User: How can a nanobody grip a largely nonpolar patch of strands and helices, where greasy side chains need covering but exposed backbone needs hydrogen-bond partners? My target is the bacterial putative regulatory protein ENV51_05230.

Target sequence: MSSNNQLINVGFGNIVFASRIVAIAIPNSAPMKRFKEDARESGKLIDVTHGRRTRSIIITDSGHIILSAVQPETISQRIGLEASSL

Starting nanobody: QVQLVESGGGLVQPGGSLRLSCAASGFTFSSSMMSWVRQAPGEGFEWVSSISKDGVYIDGDSAKGRFTTSRDDAKNTLYLQMSNLQPEDTGVYYCATSDLVRGIPIIYSWGQGTQVTVSS

Predicted structure:
Amino acid sequence: MSSNNQLINVGFGNIVFASRIVAIAIPNSAPMKRFKEDARESGKLIDVTHGRRTRSIIITDSGHIILSAVQPETISQRIGLEASSL
Amino acid sequence: QVQLVESGGGLVQPGGSLRLSCAASGFTFSSSMMSWVRQAPGEGFEWVSSISKDGVYIDGDSAKGRFTTSRDDAKNTLYLQMSNLQPEDTGVYYCATSDLVRGIPIIYSWGQGTQVTVSS
Repeated sequence: MSSNNQLINVGFGNIVFASRIVAIAIPNSAPMKRFKEDARESGKLIDVTHGRRTRSIIITDSGHIILSAVQPETISQRIGLEASSL
Repeated sequence: QVQLVESGGGLVQPGGSLRLSCAASGFTFSSSMMSWVRQAPGEGFEWVSSISKDGVYIDGDSAKGRFTTSRDDAKNTLYLQMSNLQPEDTGVYYCATSDLVRGIPIIYSWGQGTQVTVSS
């Protein structure tokens, strides 16, 4: 699993280290409501959709849940690219 | 309707073993990549493994050699054999349908999870 230390744009210039991403889920996956509620209650829900439709739910190794308007396939393709190459 | 139902979790002492099962329905299991993901209480998530439709698996945890992922396409069942369990293995284990892209699972459906507790 190479290049996991890259910075990844997850929408509107918001950046996450690829190495912190555990999985990228589609919004309608079962138990996502519970995962989002748990993250919200612990202060770990990060909404970077800027009001657009959520297309990805990014699951992290810190317990943060990131809501992004970028499609899951696009985020995965950005892994291995430098953040400046948006 | 895709359904994934995990079972086999429980309370076990350190050093013990468990075999988790995931019964799948509502899709063509034999054509799907499957993954295991876990979350410890109050902690982040961890990718455990993925297994291709052909039965080739990639272990994602740092304790490689303790867990074995397998599948039985005739029974539509995904398995996780865990051995030499330690307290840090405690958590809820989720079965998922996925793709694996550049080492990152893209998860399309999750099960509800099964609890594994490793405590003396």

Model: The starting design lays its CDR3 loop along the target's Ala23 to Ile26, pairing backbone with backbone. The nanobody's framework residues Phe45, Tyr94 and Trp110 gather around the target's Phe35. Numbering is sequential along each chain, with no antibody scheme. All structures and effects described here are computed predictions, not measurements.

User: What does Ile107Tyr do in the nanobody?

Model: Ile107, in CDR3, rests on the target's Ala23 and forms backbone hydrogen bonds with Ile24 and Ile26. This design is predicted to bind more weakly than the start. Tyrosine keeps Ala23 and Ile24 but loses the Ile26 bond. The binder's Pro105 also loses its hold, although Trp110 gains the target's Ala23 and Ile59. The ring probably fits poorly enough to disturb the backbone pairing.

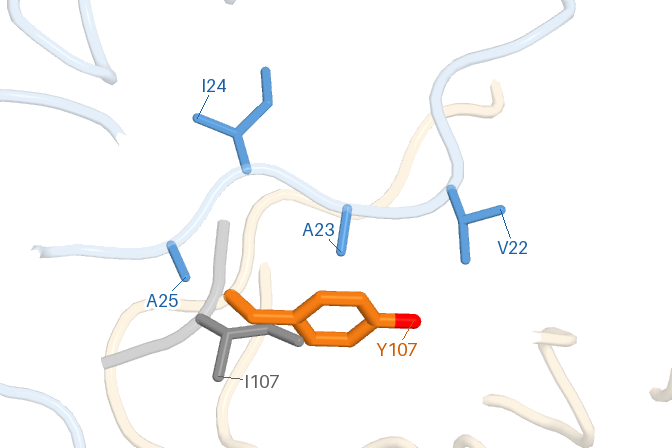
Ile107Tyr beside the target's Val22 to Ala25, with the old side chain gray, the new one orange and target residues blue. Each close-up shows one of several predicted models, with close polar atoms joined by dashes; some don't hold up in repeat predictions, and the text doesn't count them.

User: What about Ser52Arg with Ile58Ser?

Model: Both sit in CDR2, and neither original residue touches the target consistently. The pair is predicted to be beneficial, making this the best design so far. The new residues make no lasting contact either, so the interface does not explain the gain, and neither substitution can be credited alone.

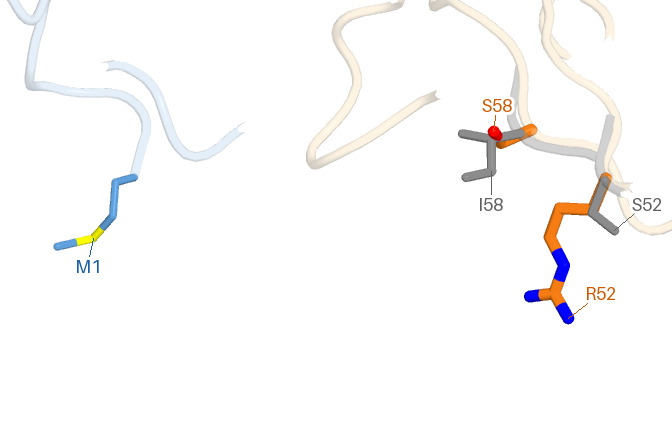
Ser52Arg and Ile58Ser, shown with the target's Met1.

User: Keeping those, what happens with Ile104Ser and Pro105Ala?

Model: In CDR3, Ile104 leans on the target's Ile79, while Pro105 covers Ala23 and bonds to the Ile24 backbone. Predicted binding is weaker than for the best design so far. Ser104 meets Ser76 instead, and Ala105 keeps the backbone bond but leaves Ala23. The binder's Arg102 gains Gln77, while Ile107 loses contact with Ala25. Shrinking both side chains probably leaves nonpolar surface uncovered.

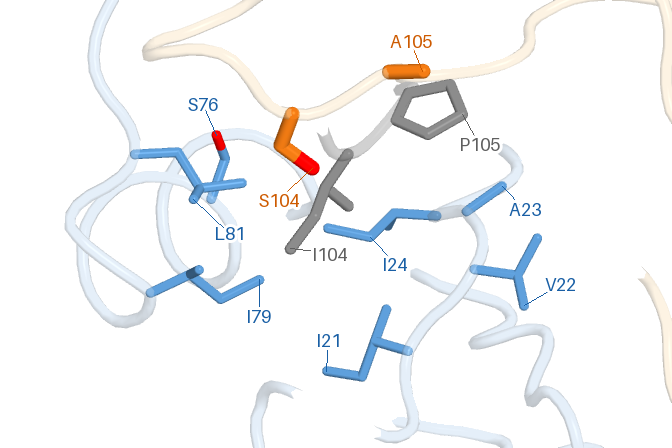
Ile104Ser and Pro105Ala near the target's Ala23, Ile24, Ser76 and Ile79.

User: And Gly55Arg?

Model: Gly55 is another CDR2 residue with no regular target contact. The substitution is predicted to stabilize the complex and joins the earlier CDR2 pair in the best design so far. Arg55 does not engage the target either. The binder's Ile104 picks up Ala23, so the effect may be indirect, but its cause is unclear.

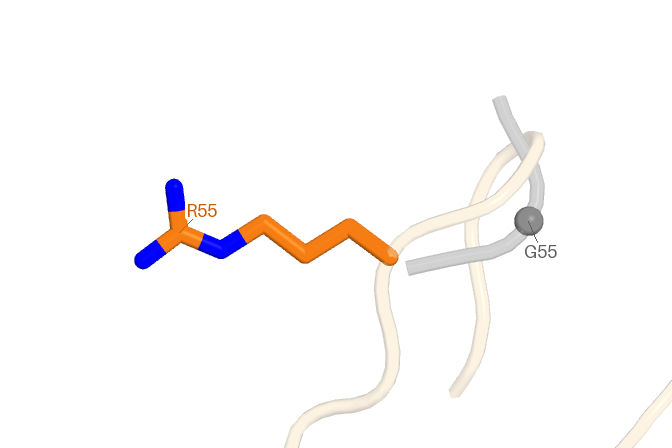
Gly55Arg, with the old binder laid onto the new pose and no target residue close enough to draw.

User: How do Arg102Gly and Ile106Arg fare on that background?

Model: These CDR3 residues lie against target isoleucines, Arg102 on Ile79 and Ile106 on Ile24. The design is predicted to bind much more weakly. Gly102 only grazes Ile79 and Gly80, while Arg106 moves to Pro72 and forms a salt bridge with Glu73. The binder's Ile104 loses Ile24, and Pro105 loses Ala23. The new charge pair apparently cannot make up for the lost packing.

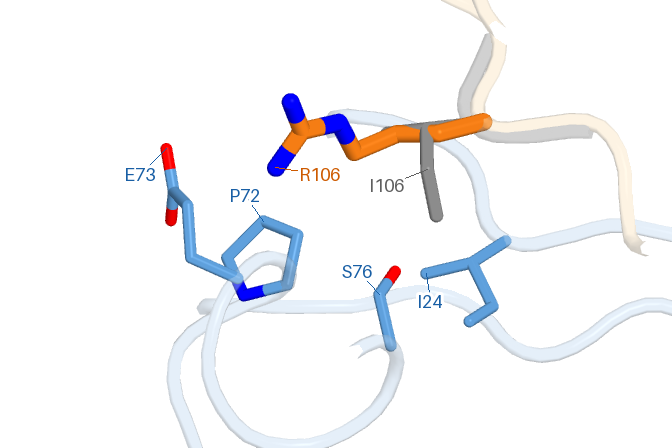
Ile106Arg among the target's Ile24, Pro72, Glu73 and Ser76.

User: What about Ile107Asn alone?

Model: In the best design so far, Ile107 touches the target's Ala23 and Ala25 while bonding to the backbone of Ile24 and Ile26. Asparagine is predicted to be strongly deleterious. No reliable binding arrangement emerges, so its contacts are unknown. A polar amide is plausibly a poor partner for the methyl groups of those alanines.

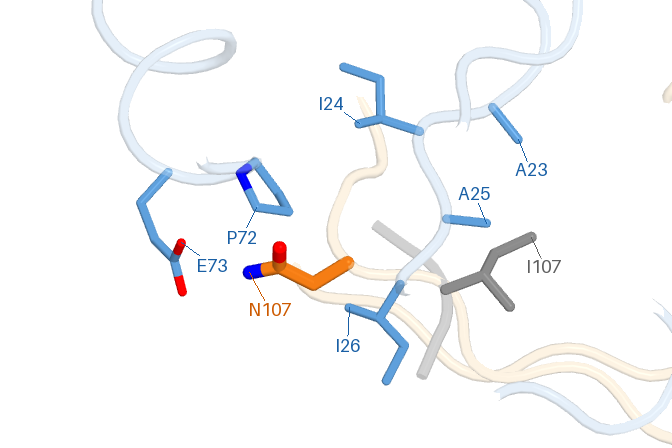
Ile107Asn with the target's Ala23 to Ile26, Pro72 and Glu73.

User: Suppose Pro105Asn is combined with Tyr108Gly?

Model: Pro105 contacts the target's Ala23 and the Ile24 backbone, and Tyr108, further along CDR3, lies on Ile26. Together the substitutions are predicted to destabilize the complex severely, leaving the nanobody's placement uncertain. Asparagine adds polarity, while glycine removes a ring and loosens the backbone. Either could be responsible.

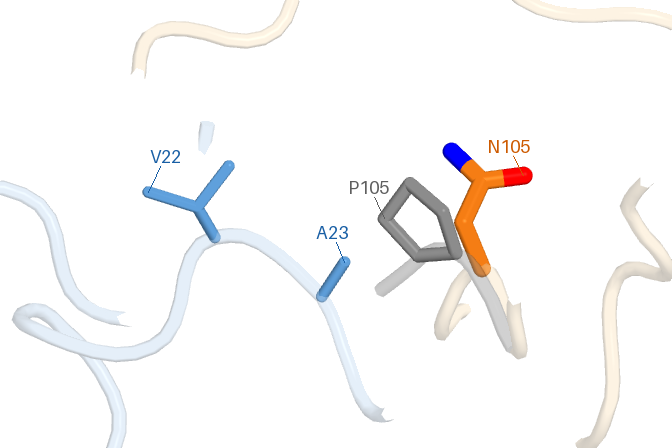
Pro105Asn next to the target's Val22 and Ala23.

User: What do Ile106Arg and Tyr108Leu do together?

Model: Ile106 covers the target's Ile24, and Tyr108 covers Ile26. The prediction is for much weaker binding. Arg106 again forms a salt bridge with Glu73, but Leu108 hardly reaches Ile26, and the binder's Pro105 slips off Ala23. Both designs with Arg106 trade Ile24 packing for that bridge, which suggests a poor exchange, though each carries another substitution.

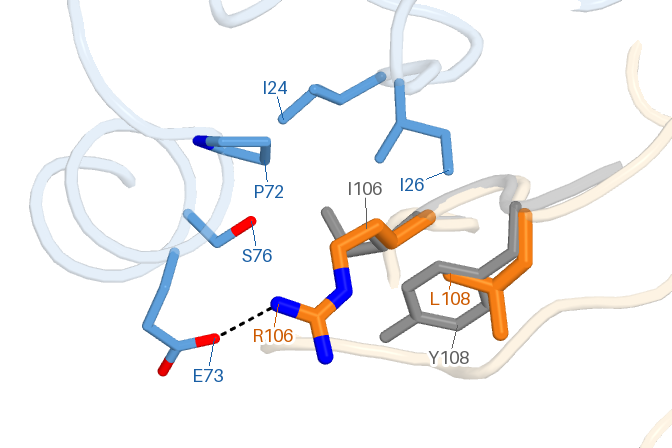
Ile106Arg and Tyr108Leu near the target's Ile24, Ile26 and Glu73.

User: How about Arg102Val with Ile107Phe?

Model: Arg102 rests on the target's Ile79, and Ile107 sits over Ala23 and Ala25 within the paired backbone. This combination is predicted to be highly deleterious, and it yields no trustworthy arrangement of the complex. As with tyrosine, a ring may be the wrong shape for position 107, though Val102 could contribute too.

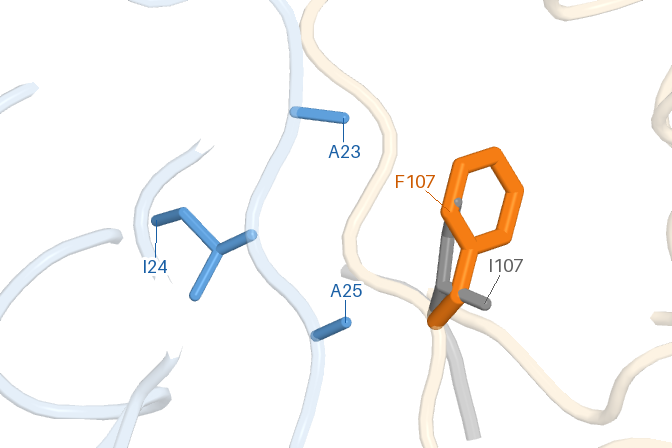
Ile107Phe beside the target's Ala23, Ile24 and Ala25.

User: And Pro105Phe, Ile106Tyr and Ile107Asn at once?

Model: These consecutive residues run along the target's strand, touching Ala23, Ile24 and Ala25 respectively. The design is predicted to bind far more weakly, with no dependable model of its contacts. Asn107 already has a large predicted cost by itself, so this says little about either aromatic substitution.

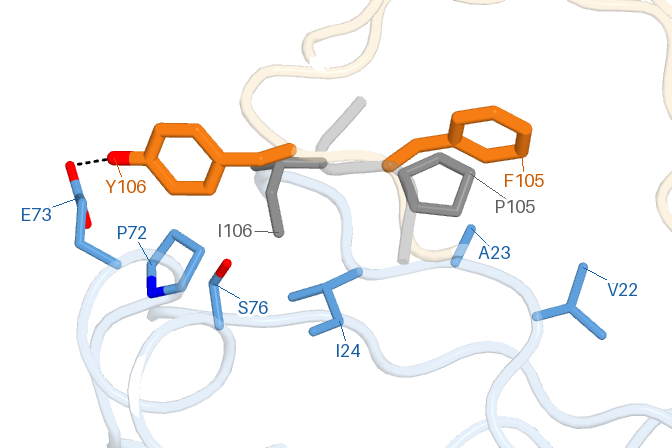
Pro105Phe and Ile106Tyr near the target's Val22 to Ile24, Pro72, Glu73 and Ser76.

User: What follows from Ile107Leu with Tyr108Ser?

Model: Ile107 covers the target's Ala23 and Ala25, and Tyr108 covers Ile26. A large destabilization of the complex is predicted, and the binding position is unresolved. Leucine matches isoleucine in size but lacks the branch next to the backbone that favors an extended strand. That may matter, but so may losing the tyrosine ring.

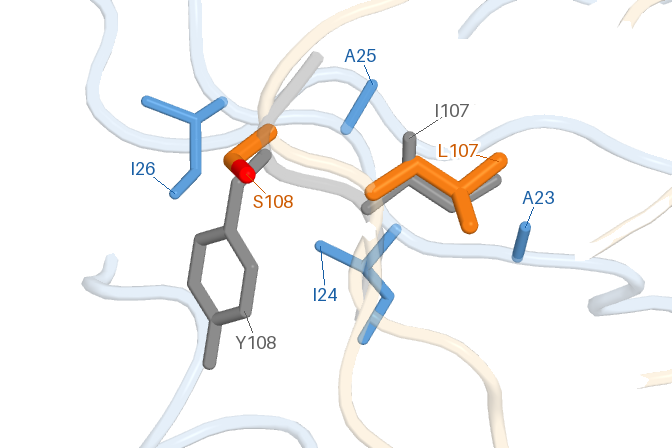
Ile107Leu and Tyr108Ser along the target's Ala23 to Ile26.

User: What about Val101Arg, Arg102Ser and Tyr108Lys?

Model: Val101 and Arg102 meet a target helix at Ser76 and Ile79 respectively, while Tyr108 lies on Ile26. The set is predicted to be deleterious. Arg101 merely brushes Ser76. Ser102 still touches Ile79 and hydrogen-bonds to the Ser76 backbone, and Lys108 retains Ile26. Looser packing at 101 might contribute, but with most contacts surviving, the cause is uncertain.

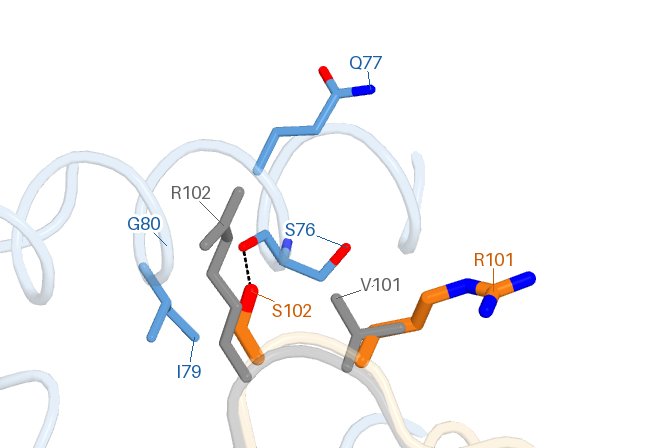
Val101Arg and Arg102Ser by the target's Ser76, Gln77, Ile79 and Gly80.

User: How does Ile107Gln compare?

Model: It replaces the isoleucine that lies on the target's Ala23 and Ala25 and pairs with Ile24 and Ile26. Predicted binding is much weaker, and no credible placement results. Glutamine reaches further than asparagine but is likewise polar. Every replacement tried here lacks isoleucine's branch next to the backbone, suggesting that shape matters alongside nonpolar character.

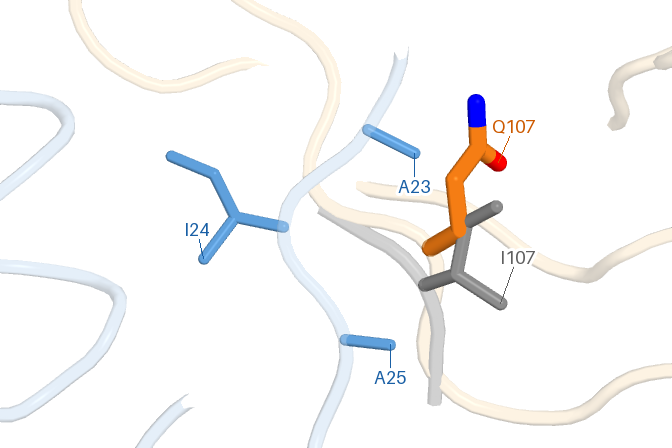
Ile107Gln with the target's Ala23, Ile24 and Ala25.

User: What happens with Asp54Thr, Gly103Arg and Pro105Leu?

Model: Asp54 in CDR2 and Gly103 in CDR3 have no persistent target contacts, while Pro105 touches Ala23 and bonds to the Ile24 backbone. This design is predicted to bind more tightly and becomes the best design so far, with all three carried forward.

Thr54 makes no stable contact, and Arg103 only skims Asn4 and Val22. Leu105 keeps proline's contacts and adds a backbone hydrogen bond with Val22. Elsewhere in the binder, Val101 shifts from Ser76 to Ile79, Ile104 trades Ile24 for Ala18, and Tyr108 leaves Ile26. Longer backbone pairing is a plausible explanation, but this design alone cannot separate the substitutions.

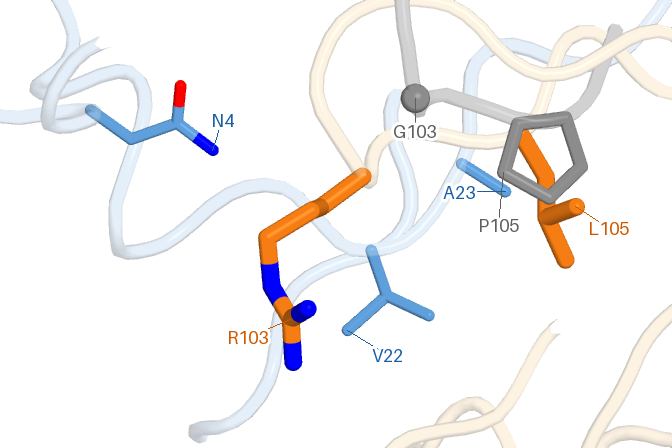
Gly103Arg and Pro105Leu near the target's Asn4, Val22 and Ala23.

User: From there, what does Leu105Pro do?

Model: Leu105 lies on the target's Ala23 and bonds to the backbone of Val22 and Ile24. Restoring proline is predicted to destabilize the complex, so leucine stays. The Val22 bond disappears, Ile104 returns from Ala18 to Ile24, and Tyr108 regains Ile26.

This isolates a predicted benefit of leucine, probably because proline has no backbone NH to donate. Alanine, asparagine and phenylalanine have that NH too, yet their designs lost ground, so side-chain fit or their accompanying substitutions presumably matter as well.

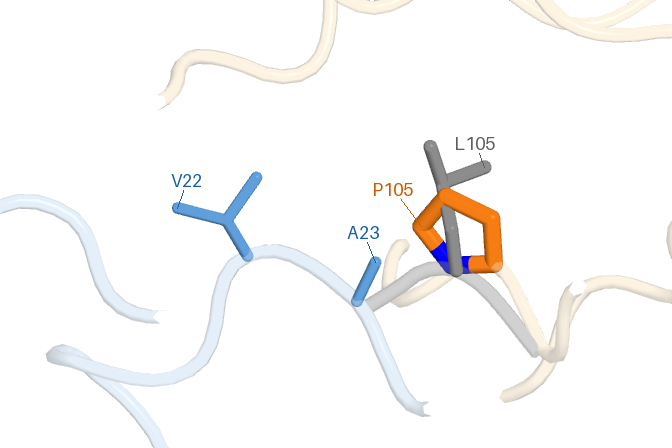
Leu105Pro beside the target's Val22 and Ala23.

User: And Arg102Ser, Arg103Met and Ile104Arg?

Model: Arg102 touches the target's Ile79 and hydrogen-bonds to the Glu82 backbone. Arg103 skims Asn4 and Val22, and Ile104 nestles among Ala18, Ile21, Ala23 and Ile79. The combination is predicted to be strongly deleterious.

Ser102 loses the Glu82 bond and scarcely reaches Ile79, and Met103 has no consistent contact. Arg104 hydrogen-bonds to Asn4 and the Ala18 backbone and still touches Ala18 and Ile21, but leaves Ala23 and Ile79. The binder's Val101 also loses Ile79. Uncovering that nonpolar residue likely outweighs the new polar contacts.

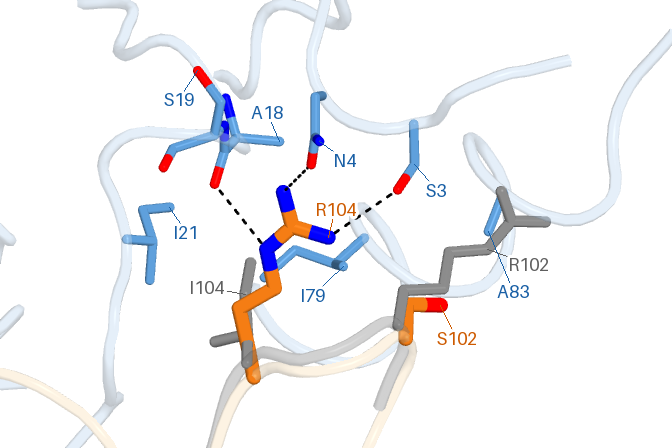
Arg102Ser and Ile104Arg near the target's Asn4, Ala18, Ile21 and Ile79.

User: Which design is best overall?

Model: It is the one carrying Ser52Arg, Asp54Thr, Gly55Arg, Ile58Ser, Gly103Arg and Pro105Leu. It is predicted to bind much more tightly than the start, with a confidently modelled interface.

Final nanobody: QVQLVESGGGLVQPGGSLRLSCAASGFTFSSSMMSWVRQAPGEGFEWVSSIRKTRVYSDGDSAKGRFTTSRDDAKNTLYLQMSNLQPEDTGVYYCATSDLVRRILIIYSWGQGTQVTVSS

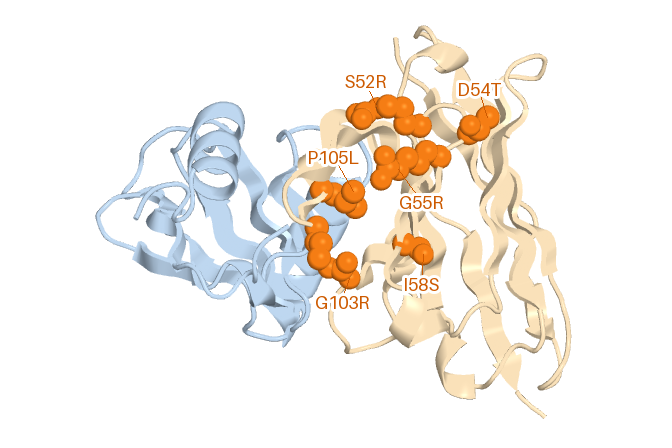
The whole final complex, with the target pale blue, the binder pale orange and side chains that differ from the start as orange spheres.

User: What does this target want from a binder?

Model: The predictions favor a CDR3 that pairs with the target's backbone at Val22, Ile24 and Ile26 while covering the neighboring nonpolar surface. That means leucine over proline at binder position 105, isoleucine at 107 over Ala23 and Ala25, and isoleucine at 106 against Ile24. Ile104 fills the hollow around Ala18, Ile21 and Ile79, with Val101 and Arg102 also covering Ile79, though those positions and 106 were only changed in combinations.

The framework's Phe45, Tyr94 and Trp110 pack around the target's Phe35 but were never varied. The CDR2 substitutions at 52, 55 and 58 belong to favored designs without a clear contact explanation.

The predictions argue against aromatic or polar replacements at 107, against shrinking several packing residues together, and against giving up nonpolar coverage for a salt bridge or hydrogen bond at the edge of the site.